How does a small protein hold on to a surface that mixes greasy side chains with charges and exposed backbone? That is the problem posed by this site on an ABC transporter substrate binding protein from Bradyrhizobium japonicum. Covering nonpolar surface is generally favorable, but polar groups buried along the way need partners to replace the water they lose.

Target sequence: MALLVNPYNPYDGERQASELLPSAQKLGLVIKAFEAKHPEQLQPVIEQIAAEKFDAIIITQNAMFYNERKRLAQLGRAYRIATMAPADLFLDAGAVMSYGPVWSAMFRNAARYVDKILKGANPAELPVQQPTQFRFVINLKAAKAIDLEIPPIVVSRADEVME

Starting design, a 70-residue minibinder: SEEERYLYVQPGDILEVLKDAKLIESTPDYDTFRKITPNNFEAVVTVFYNGQPRSDDTLVLVRLIVKPAN

The two are predicted to dock like this:
Amino acid sequence: MALLVNPYNPYDGERQASELLPSAQKLGLVIKAFEAKHPEQLQPVIEQIAAEKFDAIIITQNAMFYNERKRLAQLGRAYRIATMAPADLFLDAGAVMSYGPVWSAMFRNAARYVDKILKGANPAELPVQQPTQFRFVINLKAAKAIDLEIPPIVVSRADEVME
Amino acid sequence: SEEERYLYVQPGDILEVLKDAKLIESTPDYDTFRKITPNNFEAVVTVFYNGQPRSDDTLVLVRLIVKPAN
Repeated sequence: MALLVNPYNPYDGERQASELLPSAQKLGLVIKAFEAKHPEQLQPVIEQIAAEKFDAIIITQNAMFYNERKRLAQLGRAYRIATMAPADLFLDAGAVMSYGPVWSAMFRNAARYVDKILKGANPAELPVQQPTQFRFVINLKAAKAIDLEIPPIVVSRADEVME
Repeated sequence: SEEERYLYVQPGDILEVLKDAKLIESTPDYDTFRKITPNNFEAVVTVFYNGQPRSDDTLVLVRLIVKPAN
């Protein structure tokens, strides 16, 4: 499996890779990281992933990947590479599946957290909540477009299935 | 002591929050703001654009560093 990372923001790339690699090794999966720092690098990186015969990409959490989610989905389809995204917003853009927190509430809450701090709230007294709701969503239309059959047991475990 | 947080936000939301903070560094890839809070903390906020448009339809990474002011 290919892991798409952006090393320009070290929090996004290296931290996510270090969290994923132990689980992948337990499952016997080969994971190779591929770096993209800017939007113009996405096409050549996806071409390299395809040339190395990877058939799946894990897209890590990164603002640039989120902003380019439509382009990433189009590239994944063009090269017949299954895309696993960090948020369900990628599925509307055509990603094959997603697993991750519900991001829309997190964005608004994050800005409010910063606002409270700047207005004098004590950081020690504000709860910093990690997401408690993770959703697994499958886009069967996107899977069919690349001739990918998802096992029925896997489909049955999704919190949402898009057609 | 010092706290560091990474947060994903929409640019319009965070720039409104930062309107009264002092811009201390600006590059095409990021802006850094500073404010001394009413409870005497130094807050340093970096907004990473990575060359992307600064529009409400995008997402940016923010690094918040908070420590007691001197």

All structures and binding outcomes here are computed, not measured in a lab. Each mutant is built on the best design so far, the working design, and its mutations are carried forward only if it is predicted to do better. Residues belong to the binder unless marked as the target's.

## Y6G/V60L

Q: Y6 rests against target Y11, and V60 grazes target A63. Does Y6G/V60L weaken or strengthen binding?

A: Neither; predicted binding is steady. G6 nearly loses target Y11, and L60 remains peripheral. E4 now touches and hydrogen-bonds to target Y11, which may compensate for the missing ring.

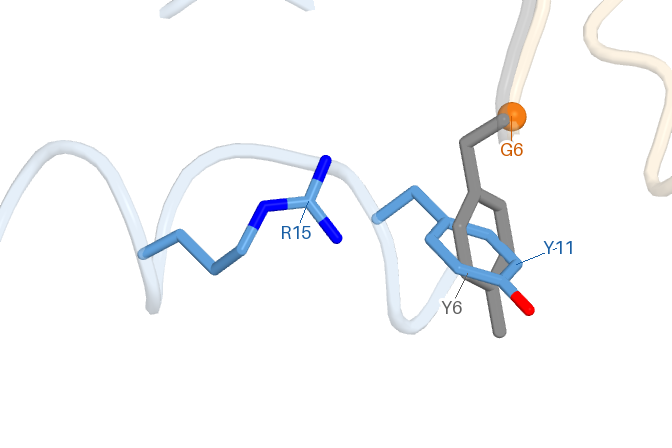
Y6G near target Y11 and R15, with the old side chain gray, the new one orange and target residues blue. Here and below, any dashes link polar atoms that lie close in one sampled model; the discussion ignores those that don't recur across predictions.

## F41I/L64F

Q: F41 touches target P123, and L64 touches target Y113. Is F41I/L64F a stronger binder, a weaker binder, or no change?

A: No change is predicted. I41 keeps its contact and F64 extends to target V114 and I117, but V66 loses target I117 and P123. The gains and losses may cancel.

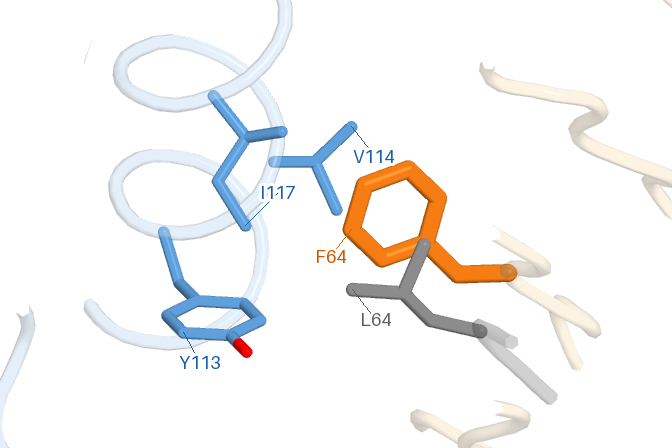
L64F beside target Y113, V114 and I117.

## L59F

Q: L59, on the fifth strand, lies against target Y66, W103 and F107, and its backbone hydrogen-bonds to target N67. What happens with L59F?

A: Predicted binding increases, and L59F joins the working design. F59 keeps the backbone bond and meets target Y66, L89 and F107, while binder Y8 gains target Y66. A larger, flat side chain probably fills this aromatic patch better.

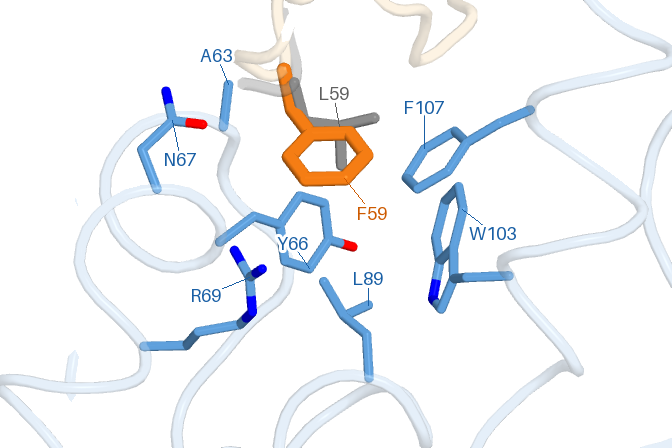
L59F among target Y66, N67, L89, W103 and F107.

## V66Y

Q: Further along that strand, V66 contacts target I117 and P123. Does V66Y improve recognition?

A: No; modelled recognition is unaffected. The tyrosine reaches the same partners, while K35 loses its hydrogen bond to target L118 and L64 leaves target Y113. Extra bulk seems to buy nothing here.

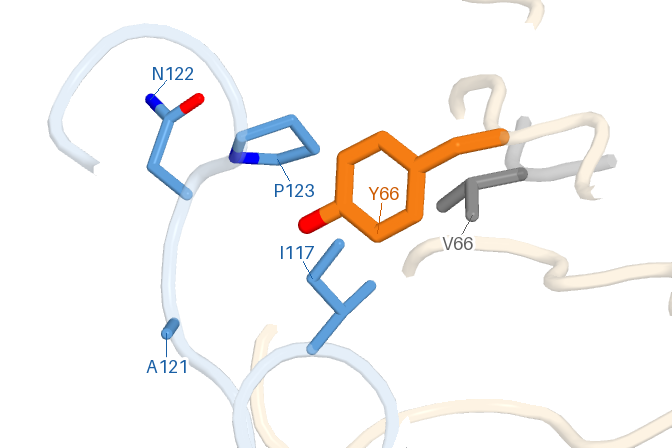
V66Y near target I117, A121, N122 and P123.

## Y8Q

Q: Binder Y8, on the first strand, sits among target Q61, N62, A63, Y66, W103 and F107, hydrogen-bonding to target D12 and the backbone of target Q61. Does Y8Q hurt or help?

A: It hurts predicted binding badly, and the binder can no longer be placed with confidence. Glutamine can form hydrogen bonds, but it presumably lacks the reach and broad ring that let tyrosine serve both the polar and aromatic parts of this pocket.

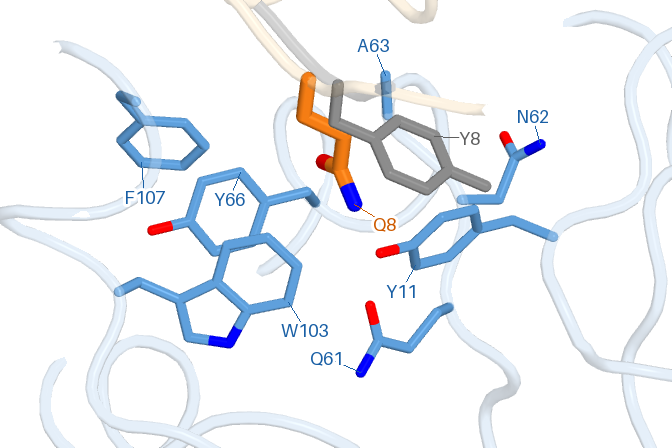
Y8Q with target Q61, N62, A63, Y66, W103 and F107.

## I14M/L64A

Q: I14, on the helix, touches target V114, and L64 touches target Y113 and I117. How does I14M/L64A compare with the working design?

A: It is predicted to bind about as well. M14 adds target A111, while A64 only brushes target I117. Nearby contacts reshuffle, including a new hydrogen bond from R5 to the backbone of target P123, so gains may mask a loss.

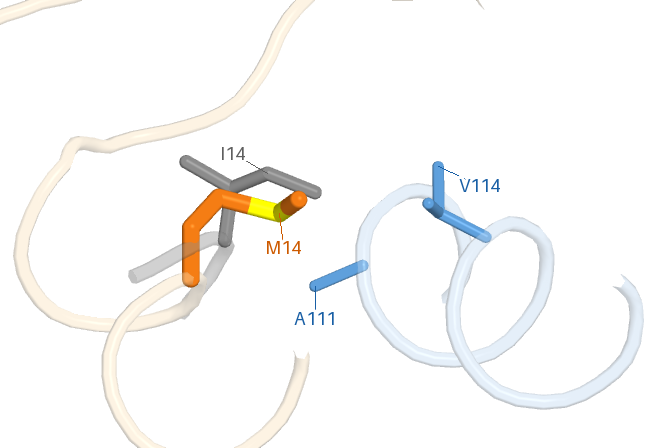
I14M beside target A111 and V114.

## Y6V

Q: The ring of Y6, on the first strand, leans on target Y11. Does Y6V weaken or strengthen binding?

A: It weakens predicted binding. V6 makes no lasting target contact, probably because it is too short. Unlike Y6G/V60L, this mutant gains no substitute contact from E4, which may account for the difference.

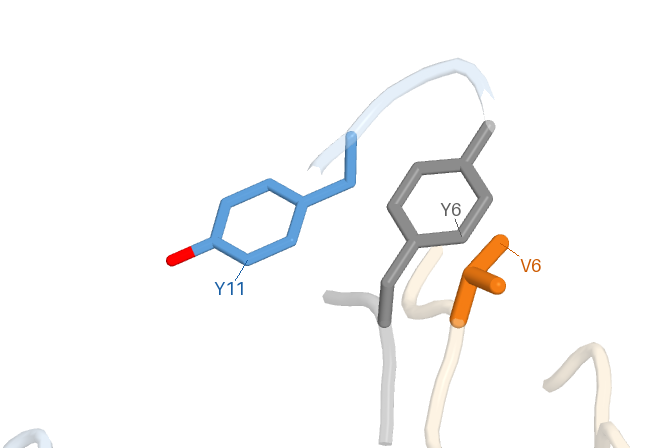
Y6V with target Y11.

## T58V

Q: The loop residue T58 touches target N67. Where does T58V belong: stronger, weaker, or unchanged?

A: Weaker, in the prediction. V58 still touches target N67; elsewhere L7 gains target Y113 and K35 loses its hydrogen bond. These contacts offer no clear explanation, though threonine's hydroxyl may suit a loop beside a polar amide better than a methyl does.

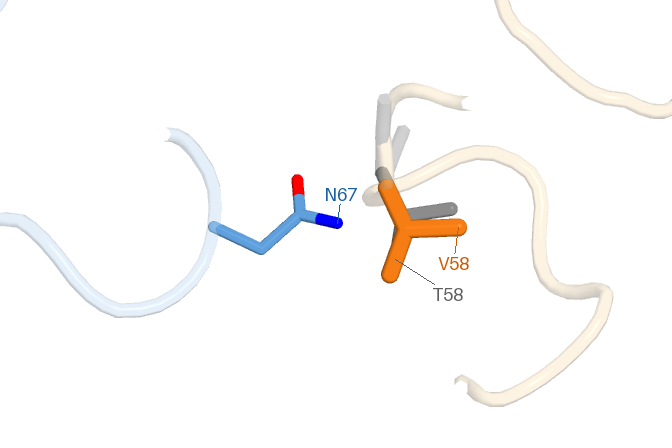
T58V beside target N67.

## K35Y

Q: K35, on the third strand, lies against target L118 and hydrogen-bonds to its backbone. What happens to binding with K35Y?

A: Predicted binding stays put. Y35 preserves the packing without the hydrogen bond, suggesting that the bond is dispensable when a large side chain covers this leucine.

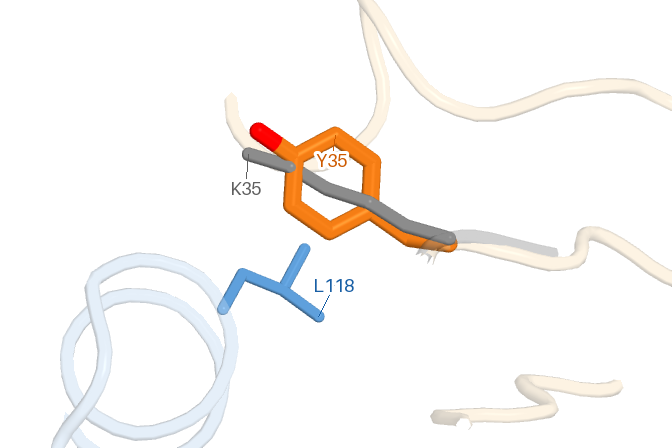
K35Y beside target L118.

## E3W/N50Q

Q: E3 touches target P123, and N50, in a loop, touches the target's own Y8. Does E3W/N50Q improve recognition?

A: No; computed recognition is about the same. Both contacts survive, and W3 adds target A124. That gain may be offset as R5 and L64 lose interactions with target Y113, and V66 with target I117.

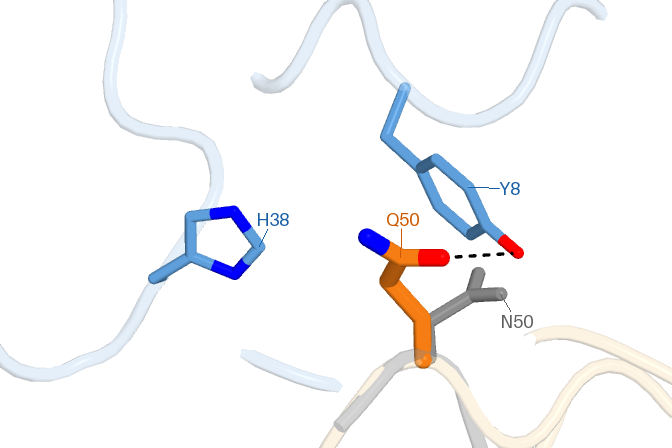
N50Q near target Y8 and H38.

## V45I

Q: V45, on the fourth strand, only just reaches target V114. Does V45I hurt or help?

A: Neither, by prediction. The longer I45 meets target L118, but one extra carbon probably buries too little surface to matter.

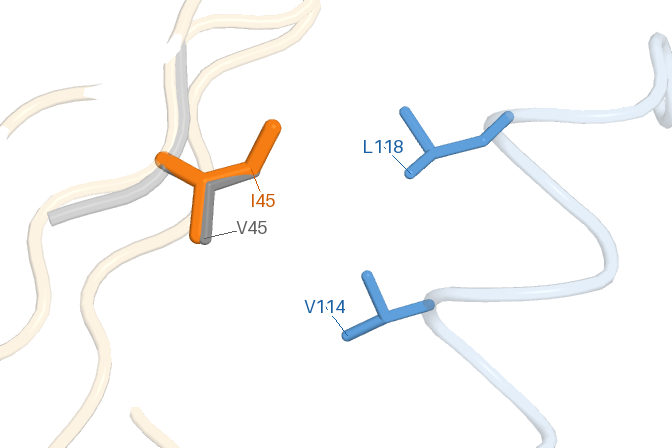
V45I near target V114 and L118.

## L7M/V17A

Q: L7 contacts target A110, while V17 contacts target A111, V114 and D115 on the same target helix. How does L7M/V17A bind compared with the working design?

A: It is predicted to bind more tightly, and both mutations are kept. M7 spans target A110, Y113 and V114, while A17 retains only target D115. L18 gains target L118, and F41 gains target N122. Flexible methionine and smaller alanine may let the surfaces settle together, but neither can be credited alone.

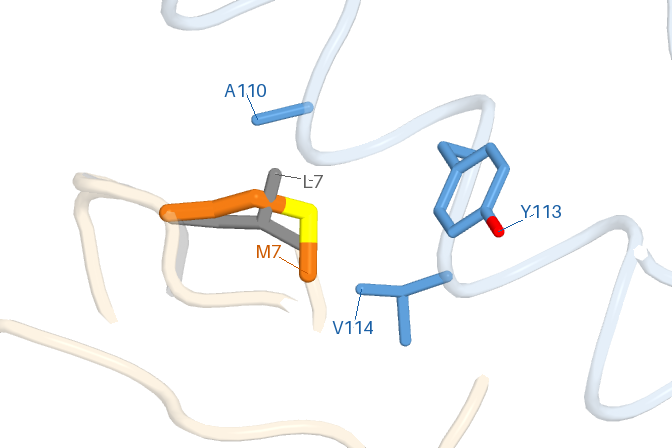
L7M alongside target A110, Y113 and V114.

## Y6K/K35D

Q: Y6 meets target Y11, and K35 both touches and hydrogen-bonds to target L118. Does Y6K/K35D weaken or strengthen binding?

A: It sharply weakens predicted binding. K6 still reaches target Y11, but D35 hardly meets target L118, and E3, L18 and F41 each lose a contact. Short, negative aspartate is probably a poor partner for a leucine and its backbone carbonyl, although losing the Y6 ring could also contribute.

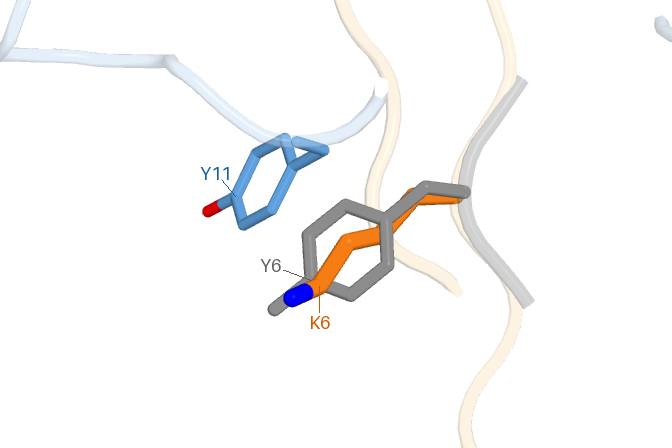
Y6K beside target Y11.

## P11R

Q: P11 sits in the binder's helix and has no consistent target contact. What happens on introducing P11R?

A: Computed binding increases, so P11R enters the working design. R11 has no stable contact either. Elsewhere, N50 gains hydrogen bonds to target N6 and the backbone of target K37, and Q52 settles against target N67. The effect looks indirect, perhaps through helix geometry or charge, and the contacts leave its cause open.

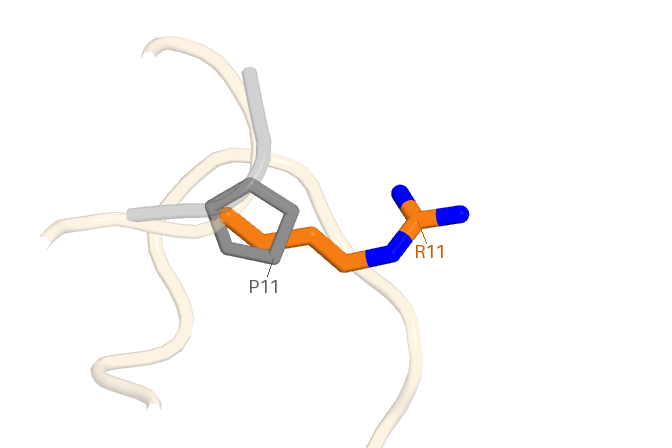
P11R, with no target residue close enough to be drawn.

## E3K/L61P

Q: E3 skims target Y113, P123 and A124, while L61 lies against target N9 and Y11. Does E3K/L61P improve recognition?

A: No, predicted recognition worsens. K3 finds no regular partner, P61 touches target A63 instead, and the recent N50 and Q52 gains disappear. Proline lacks a backbone NH and may distort the fifth strand, but the charge reversal at position 3 could share the blame.

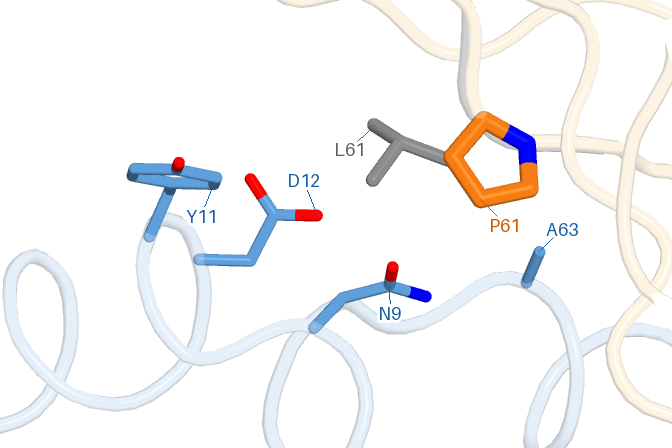
L61P near target N9, Y11, D12 and A63.

## A17D

Q: A17, on the helix, touches target D115. Does A17D hurt or help binding?

A: Neither, as modelled. D17 keeps the contact despite bringing like charges close, and E3 regains target P123. Water may reach this spot and soften the repulsion.

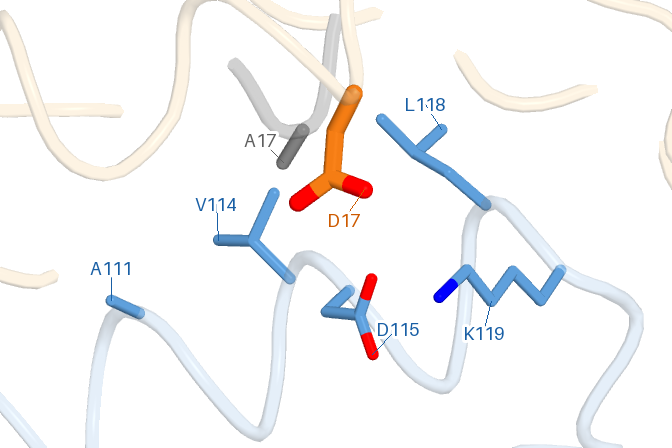
A17D with target A111, V114, D115, L118 and K119.

## A17G

Q: A17 offers just a methyl group to target D115. How does A17G, which removes it, compare with the working design?

A: It is expected to bind much the same. G17 only grazes target D115 and L118, while E3, I14 and N50 pick up target P123, A111 and M64 respectively. The methyl apparently contributes little.

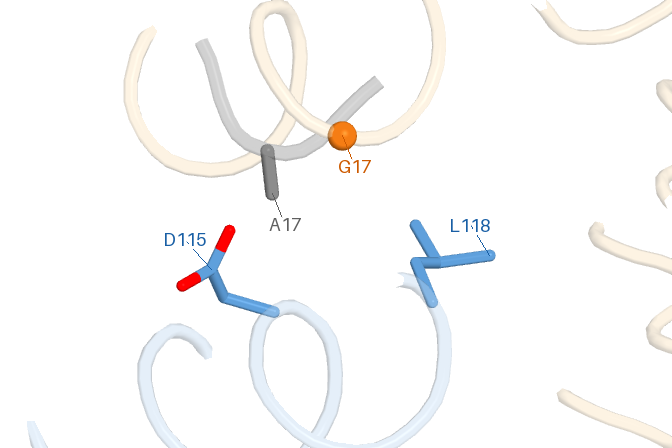
A17G near target D115 and L118.

## L64Y

Q: L64 nestles against target Y113 and I117. Does L64Y give a stronger binder, a weaker binder, or no change?

A: A much weaker predicted binder. Y64 touches the same residues, so contacts alone do not explain it. Because phenylalanine was tolerated in an earlier double mutant, the hydroxyl is the likelier suspect, perhaps buried without a partner.

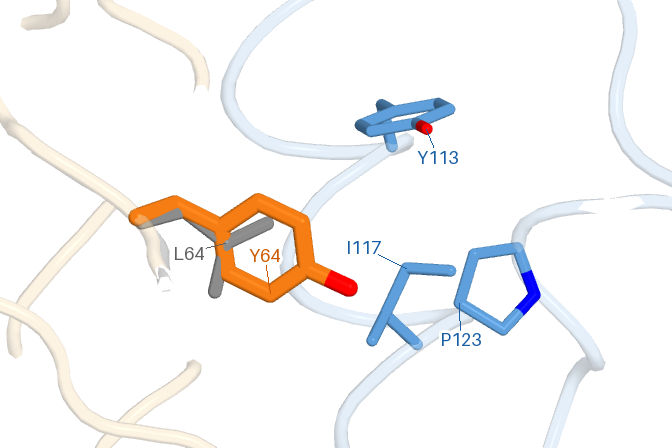
L64Y beside target Y113, I117 and P123.

## E3L/N39V

Q: E3 lightly brushes target Y113, P123 and A124, and the loop residue N39 touches target G120 and hydrogen-bonds to its backbone. Does E3L/N39V weaken or strengthen binding?

A: Neither; computed binding holds steady. L3 contacts target P123, and V39 stays against target G120 without the bond. The N50 and Q52 contacts that arrived with P11R vanish, suggesting that they are not essential.

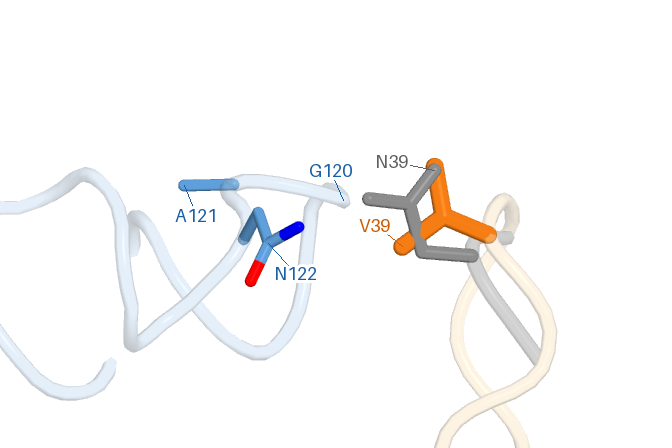
N39V near target G120, A121 and N122.

## The resulting design

The best design carries L7M/P11R/V17A/L59F. It is predicted to bind far better than the start, with a confidently modelled interface.

Final sequence: SEEERYMYVQRGDILEALKDAKLIESTPDYDTFRKITPNNFEAVVTVFYNGQPRSDDTFVLVRLIVKPAN

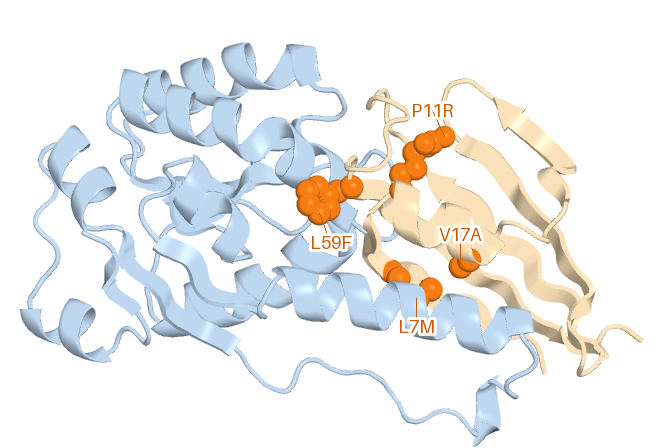
The whole final complex, with the target pale blue, the binder pale orange and side chains that differ from the start as orange spheres.

## What this target wants

The predictions favor aromatic side chains against target Y66, W103 and F107. Binder position 8 is best served by its tyrosine, which also hydrogen-bonds to target D12 and the backbone of target Q61. Position 59 prefers phenylalanine to leucine, with its backbone bonded to target N67. Around these anchors, the predictions support keeping T58, and keeping Y6 and L61 against target Y11.

Along the target helix from A110 to L118, fit appears to matter more than bulk. The favored arrangement pairs M7 with A17, puts a nonpolar residue at 64, and covers target L118 with a long side chain at 35, either lysine or tyrosine. Away from the interface, arginine is favored over proline at 11. Enlarging positions 45 and 66 brings no predicted benefit.

The changes to avoid, by these predictions, are glutamine at 8, tyrosine at 64, valine at 6 or 58, and the combinations Y6K/K35D and E3K/L61P.